# Fitting a helical minibinder to a Brevundimonas terminase

A pair of helices that displays leucine, valine, methionine and phenylalanine among charged and polar side chains poses a mixed chemical problem. A binder has to cover the hydrocarbon while leaving the neighboring polar groups either in water or suitably paired. The target here, a Brevundimonas terminase or possibly one domain of it, presented such a site to a 74-residue minibinder.

Target sequence: MNKLSHREHARLARELIDHCGGLEEAATACRVRKSALSGYQNPEDPSTMPADVMDALEEYAGQGPVYSGAIAERRLFPTKVTGCLKELAFDLAQESMDVVTAVREALTDGSLSPNDLDAIARAERDAEDALDRVRAVRRAAENASDDRRAA

Starting binder sequence: SNPEDVRKLLKTEKEIFEHFKKIKKTPESMEKLEKLLSKLIKQFREGDVSDDIIIDVFMRVHLNLLKVIKRIDS

Predicted structure:
Amino acid sequence: MNKLSHREHARLARELIDHCGGLEEAATACRVRKSALSGYQNPEDPSTMPADVMDALEEYAGQGPVYSGAIAERRLFPTKVTGCLKELAFDLAQESMDVVTAVREALTDGSLSPNDLDAIARAERDAEDALDRVRAVRRAAENASDDRRAA
Amino acid sequence: SNPEDVRKLLKTEKEIFEHFKKIKKTPESMEKLEKLLSKLIKQFREGDVSDDIIIDVFMRVHLNLLKVIKRIDS
């Protein structure tokens, strides 16, 4: 998958807002209020940061394009693994819970509609992508350790 | 790693696997699983547990979760 998941969007929004100095400071630099910004960093909120807000906040933060850069990197280098192992493990855990939540919501509906099945499938794909990233980083760390011992 | 934190994490993992054995195609069974997973994530965030142990636990839980979900869907 060459696109960021909703949880990855929320995490990157949180990181960008933190680079600005927090919600209050970020709100001074863009057209939306603190409450909207708070929503963008909350993975349970369906809203995502608009591109013009992202652009304004990245200009304000001045630390390089943490959010738009991640979007570009995912598309240009879809097999490159980024992030620390601990954060990737946390992402895996959250994505796994999203699968359970999607199944619970589908069962609560009682219908298992095509939309319900699509939501479950999307959640499963996101969780498998998170697992693949954990495996890749762990494998790379293991190879680096082996190289040091062999040297 | 703090041995007590490791013990709590592994205990919650065991509770999750026991729930997998009894899992049913109901919203209530899924809600209990959500609560157990949330407890596991909280123990990970708050505990002093090595990254290797955390990763192994989450991978085991995730892989078995997918098997359980496929069984319910069939």

All structures and outcomes below were predicted by computation and judged at the interface, with none measured experimentally. Each design made one substitution in the incumbent, the best binder up to that point, and only an improvement was carried forward.

## Helix 2 near target Phe90 and Met97

I41S left the modelled likelihood of binding about the same. Binder Ile41 had rested against target Phe90 and Ala93, whereas the small, polar serine kept no stable contact. That hydrophobic contact therefore seemed dispensable when removed alone.

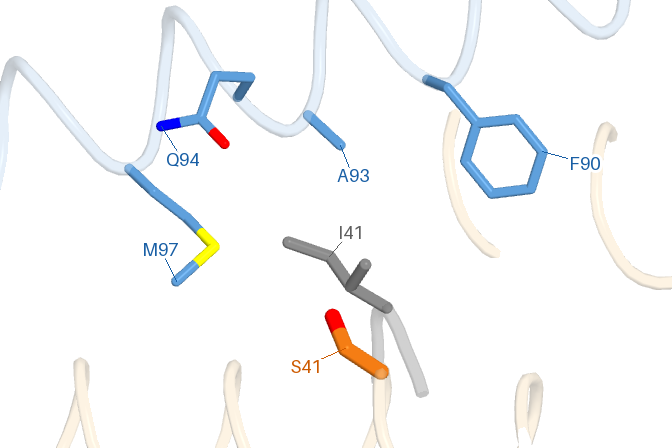
I41S is shown with the old side chain in gray, the new one in orange, and target Phe90, Ala93, Gln94 and Met97 in blue. Only one of the repeated predictions is pictured each time, with dashes for its possible hydrogen bonds; the text goes by what most predictions agree on, which may be fewer bonds.

R45S, one turn farther along, made no appreciable difference to the prediction. The arginine had lain against target Phe90, and serine gave up that contact, while binder Glu34 gained one with target Met97. Contact with Phe90 from this position was apparently not essential.

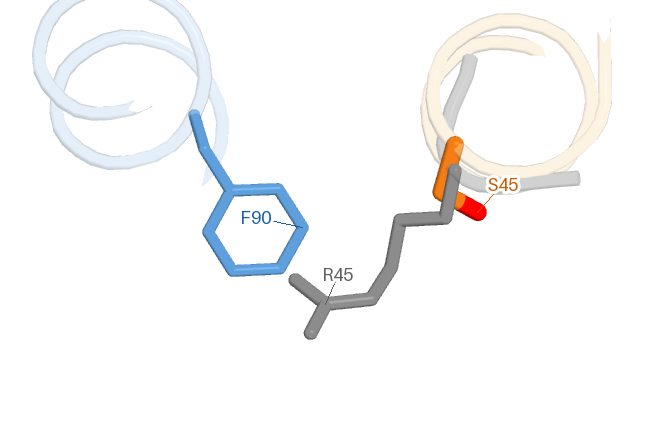
R45S is shown beside target Phe90.

S38W made the binder less likely to bind, by the model. Binder Ser38 had only grazed target Met97, and tryptophan made fuller contact with it. The added contact did not explain the decline, though the bulky indole may have been awkward to accommodate.

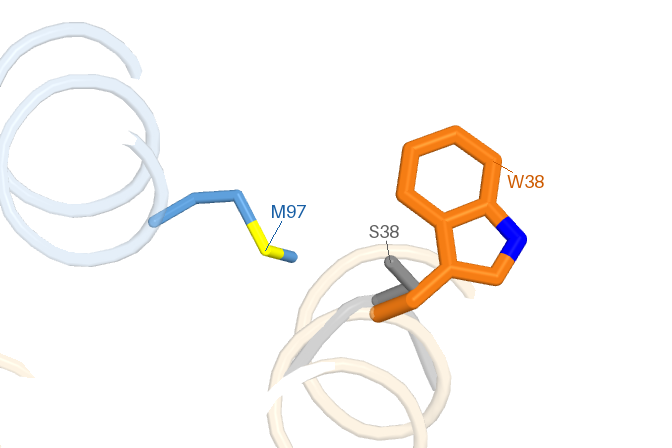
S38W is shown beside target Met97.

## The middle of the interface

With H62Y, in helix 3, predicted binding was essentially unchanged. The histidine had sat against target Leu92, Ala127 and Leu131 and formed a hydrogen bond to Ser96. Tyrosine kept those nonpolar neighbors but bonded to target Glu128 instead, suggesting that either polar ring could serve between the target's helices.

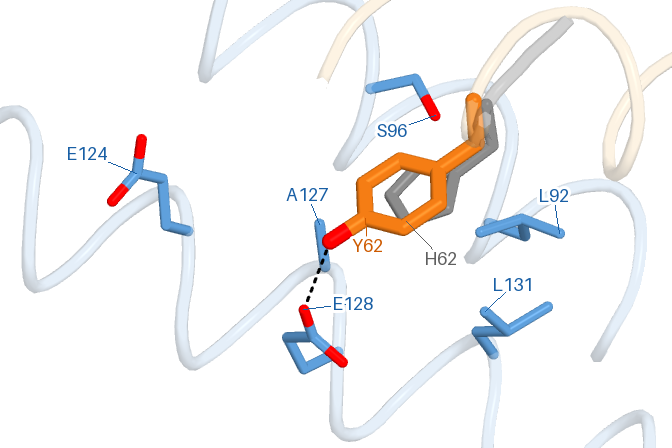
H62Y is shown among target Leu92, Ser96, Glu124, Ala127, Glu128 and Leu131.

L33R, in helix 2, gave a design that the model found far less likely to bind. Binder Leu33 had pressed against target Val100, but with arginine the binder could not be placed reliably, so no new contacts could be read. A plausible cause was the cost of forcing a long, charged side chain into nonpolar surroundings.

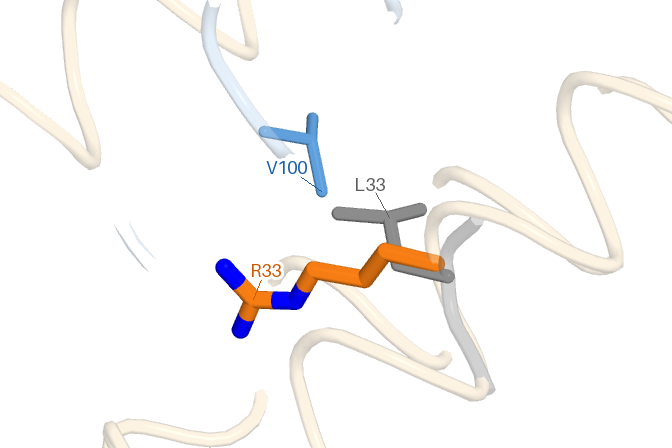
L33R is shown with target Val100.

## The near ends of helices 2 and 3

P27N, at the start of helix 2, lowered the predicted likelihood of binding. The proline ring had nestled against target Leu107 and Thr108. Asparagine touched target Arg104 and formed hydrogen bonds to its backbone and to Thr108, but left Leu107. Those bonds, which compete with water, probably failed to repay the loss of proline's nonpolar contact or rigidity.

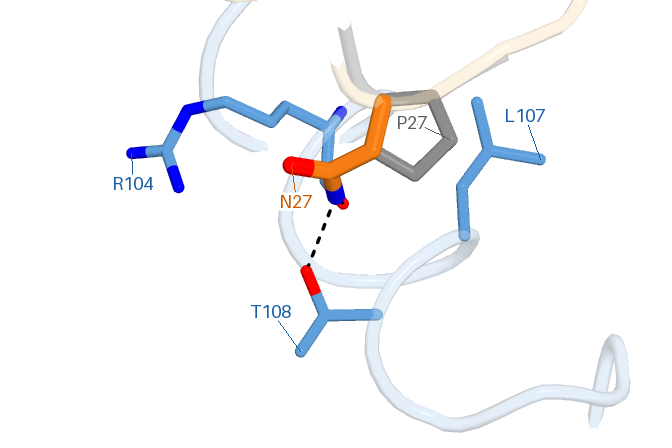
P27N is shown with target Arg104, Leu107 and Thr108.

The design carrying D51Y, early in helix 3, was less likely to bind according to the model. The aspartate had brushed target Lys86, and tyrosine lay more fully against it. Several other contacts appeared, including one from binder Phe44 to target Ala89, but binder Phe58 lost Ala89. This rearrangement, or the removal of a negative charge near the lysine, may have outweighed the gains.

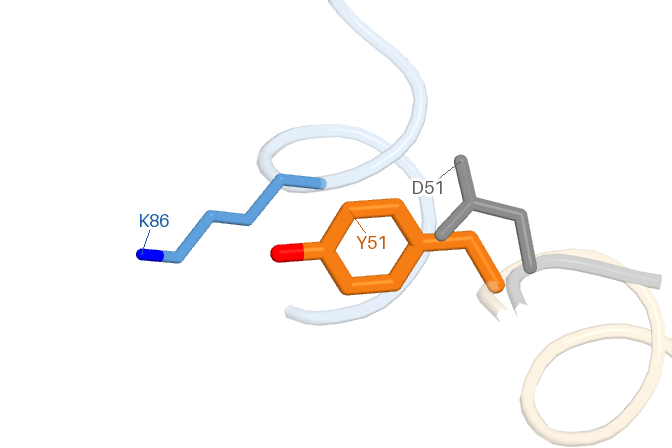
D51Y is shown beside target Lys86.

## The later turns of helix 3

L66M made the binder more likely to bind, by the model. Binder Leu66 had leaned on the acidic target residue Glu128, whereas methionine reached Val99. Its flexible, unbranched chain apparently found a better chemical match in the valine. The L66M design replaced the starting binder as the incumbent.

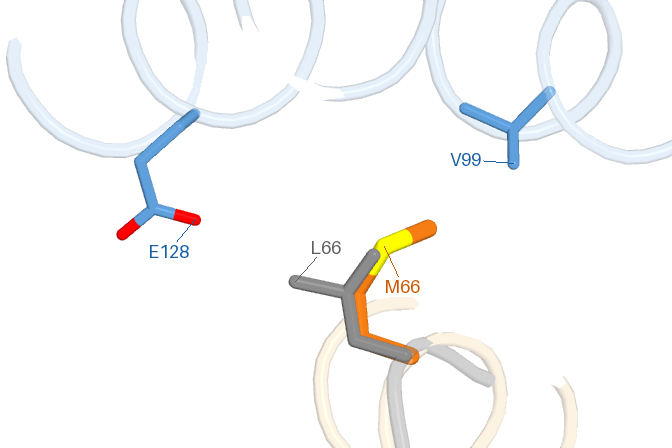
L66M is shown with target Val99 and Glu128.

D73L, near the binder's C terminus, raised the predicted likelihood of binding. Asp73 had no stable target contact in the incumbent, and in the starting binder it had lain near the like-charged target Glu124. Leucine settled against target Leu112 and Ile120, probably extending the hydrophobic interface over a patch that a carboxylate could not use. The incumbent now carried L66M+D73L.

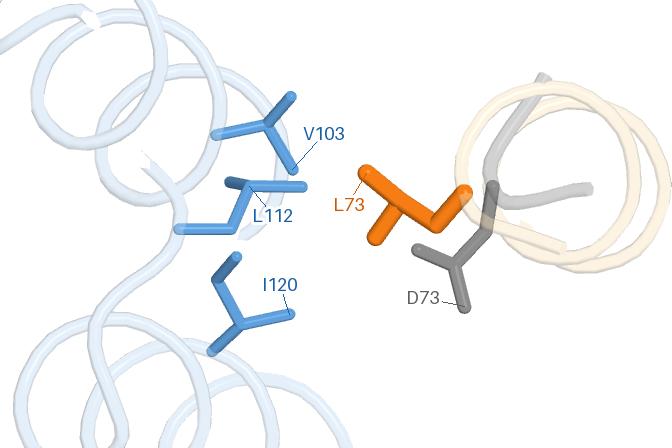
D73L is shown with target Val103, Leu112 and Ile120.

After L65H, the model judged binding far less likely. Binder Leu65 had fitted against target Ser96 and Val100. Histidine touched Val99 and Val100 and formed a hydrogen bond to the Ser96 backbone. Contact was thus preserved, and the likelier problem was the cost of stripping water from a polar imidazole to place it beside valines.

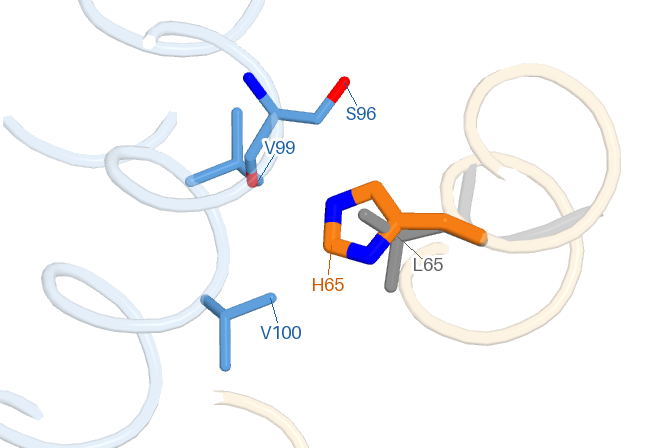
L65H is shown with target Ser96, Val99 and Val100.

L73I produced a design about as likely to bind as the incumbent, by the model. Isoleucine met target Leu112 and Ile120 just as leucine had, so the patch seemed to accept either branching pattern in an aliphatic side chain. Leucine was retained.

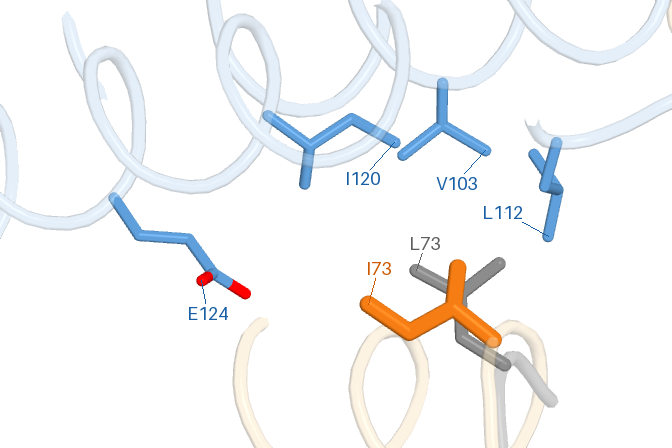
L73I is shown with target Val103, Leu112, Ile120 and Glu124.

## Around target Arg104 and Arg138

M30F, in helix 2, had little effect on predicted binding. The methionine had covered target Val100, Val103 and Arg104, and phenylalanine added Leu107. Binder Glu31, Glu34 and Leu37 also gained contacts, while binder Phe58 lost target Ala89. There seemed to be room for the ring, but no net benefit from it.

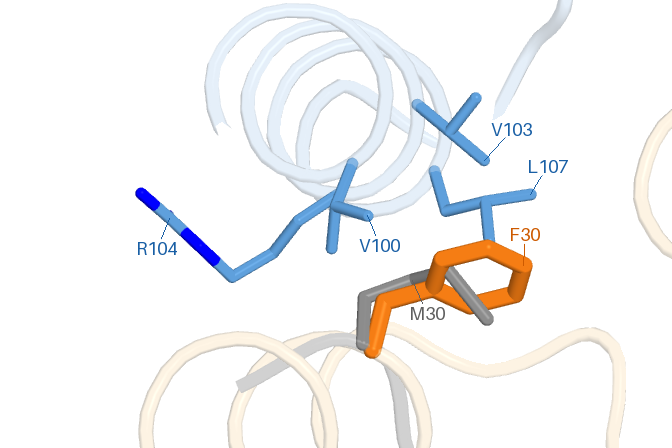
M30F is shown with target Val100, Val103, Arg104 and Leu107.

D56E, in helix 3, left the computed prospects of binding level. Aspartate and glutamate each formed a salt bridge with target Arg138, whose flexible side chain presumably accommodated the extra methylene group. Because both were acidic, this design did not test whether the bridge itself was needed.

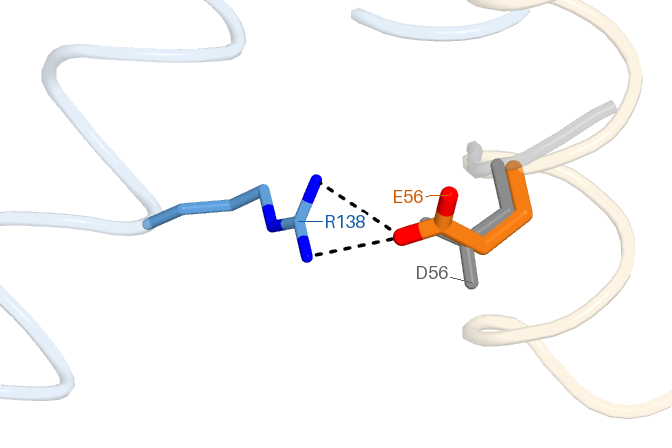
D56E is shown beside target Arg138.

## The central turns of helix 2

By the model, L37F made binding neither more nor less likely. Binder Leu37 had contacted target Met97, and phenylalanine reached Ser96 as well. Elsewhere, binder Ile54 gained target Lys86 while binder Ile69 lost target Val99, so the gains and losses may have cancelled.

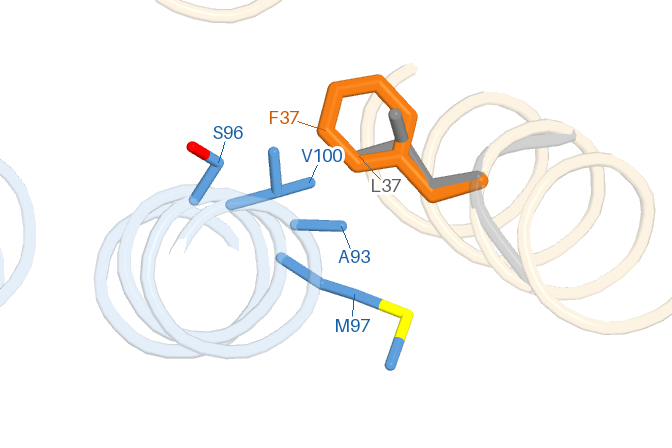
L37F is shown with target Ala93, Ser96, Met97 and Val100.

The E34Q design roughly matched the incumbent in predicted binding. The glutamate had lain across target Val100, Thr101 and Arg104, with a hydrogen bond to Thr101 and a salt bridge to Arg104. Glutamine formed hydrogen bonds to both and also touched target Met97, while binder Ile69 lost target Val99. A neutral amide seemed an adequate stand-in for the charge.

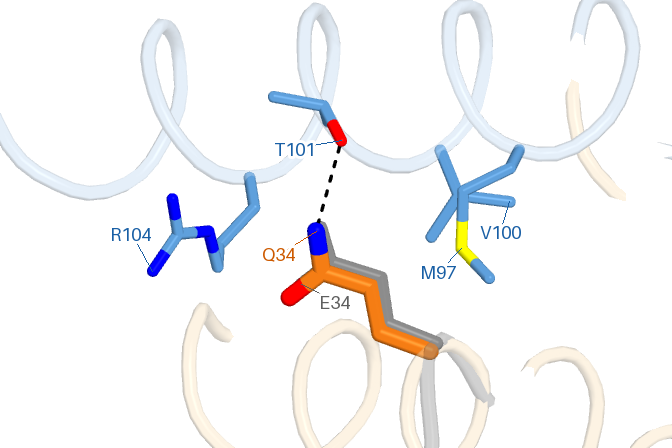
E34Q is shown with target Met97, Val100, Thr101 and Arg104.

## The flank of helix 3

L63F did not appreciably alter the modelled chance of binding. Binder Leu63 had only skimmed target Leu131 and Arg135, and phenylalanine made no lasting contact. The position probably lay too far to the side for a larger hydrophobic group to help.

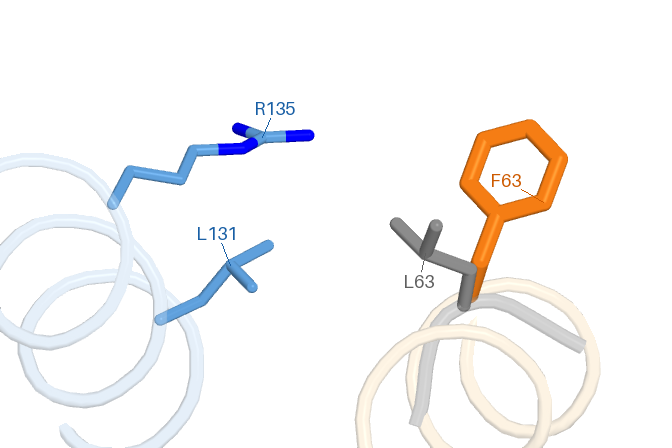
L63F is shown with target Leu131 and Arg135.

With D52E, binding was predicted to be about as likely as before. Both acids made only glancing contact with target Arg138, so the longer chain apparently supplied no useful new interaction.

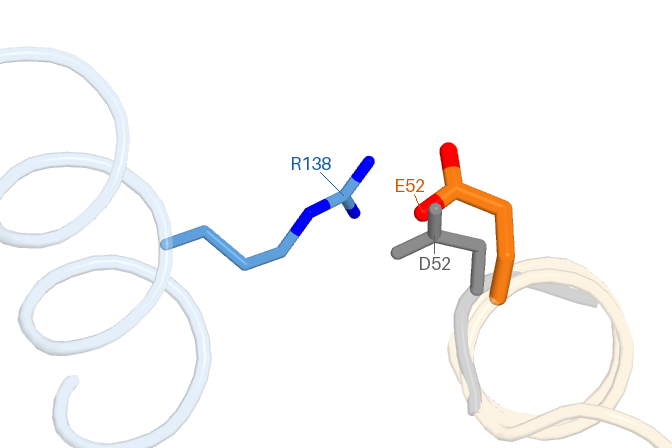
D52E is shown beside target Arg138.

## The interface as a whole

The best design carried L66M+D73L and was, by the model, far more likely to bind than the starting binder. Its interface was predicted with confidence.

Final binder sequence: SNPEDVRKLLKTEKEIFEHFKKIKKTPESMEKLEKLLSKLIKQFREGDVSDDIIIDVFMRVHLNLMKVIKRILS

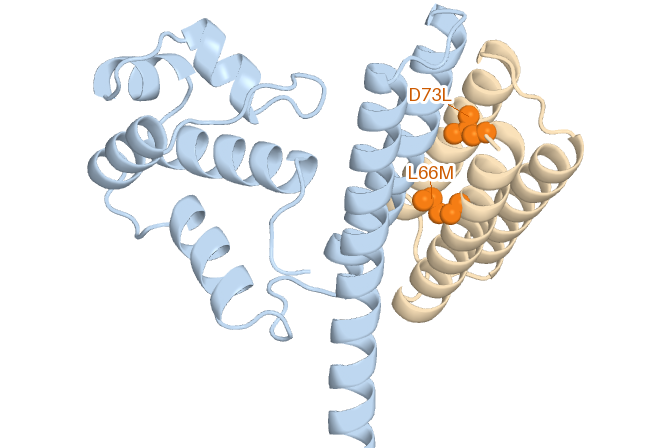
The final complex is shown with the target in pale blue, the binder in pale orange, and the L66M and D73L side chains as orange spheres.

The predictions favored a continuous nonpolar face over target Val99, Val100 and Val103. Binder Leu33 and Leu65, both against Val100, were the most sensitive positions tested, with Met30 and Ile69 alongside. The gains came from flexible methionine at binder position 66, reaching target Val99, and an aliphatic side chain at 73, against target Leu112 and Ile120. Proline was preferred to asparagine at 27.

The surrounding binder positions allowed more choice: methionine or phenylalanine at 30, leucine or phenylalanine at 37, glutamate or glutamine at 34, histidine or tyrosine at 62, and either acid at 56. Positions 41 and 45 each tolerated serine. The predictions disfavored charged or polar replacements for the leucines facing target Val100, as well as bulky aromatic rings at the peripheral binder positions 38 and 51. They favored matching each side chain to the chemistry of the surface it covered over simply adding contacts or hydrogen bonds.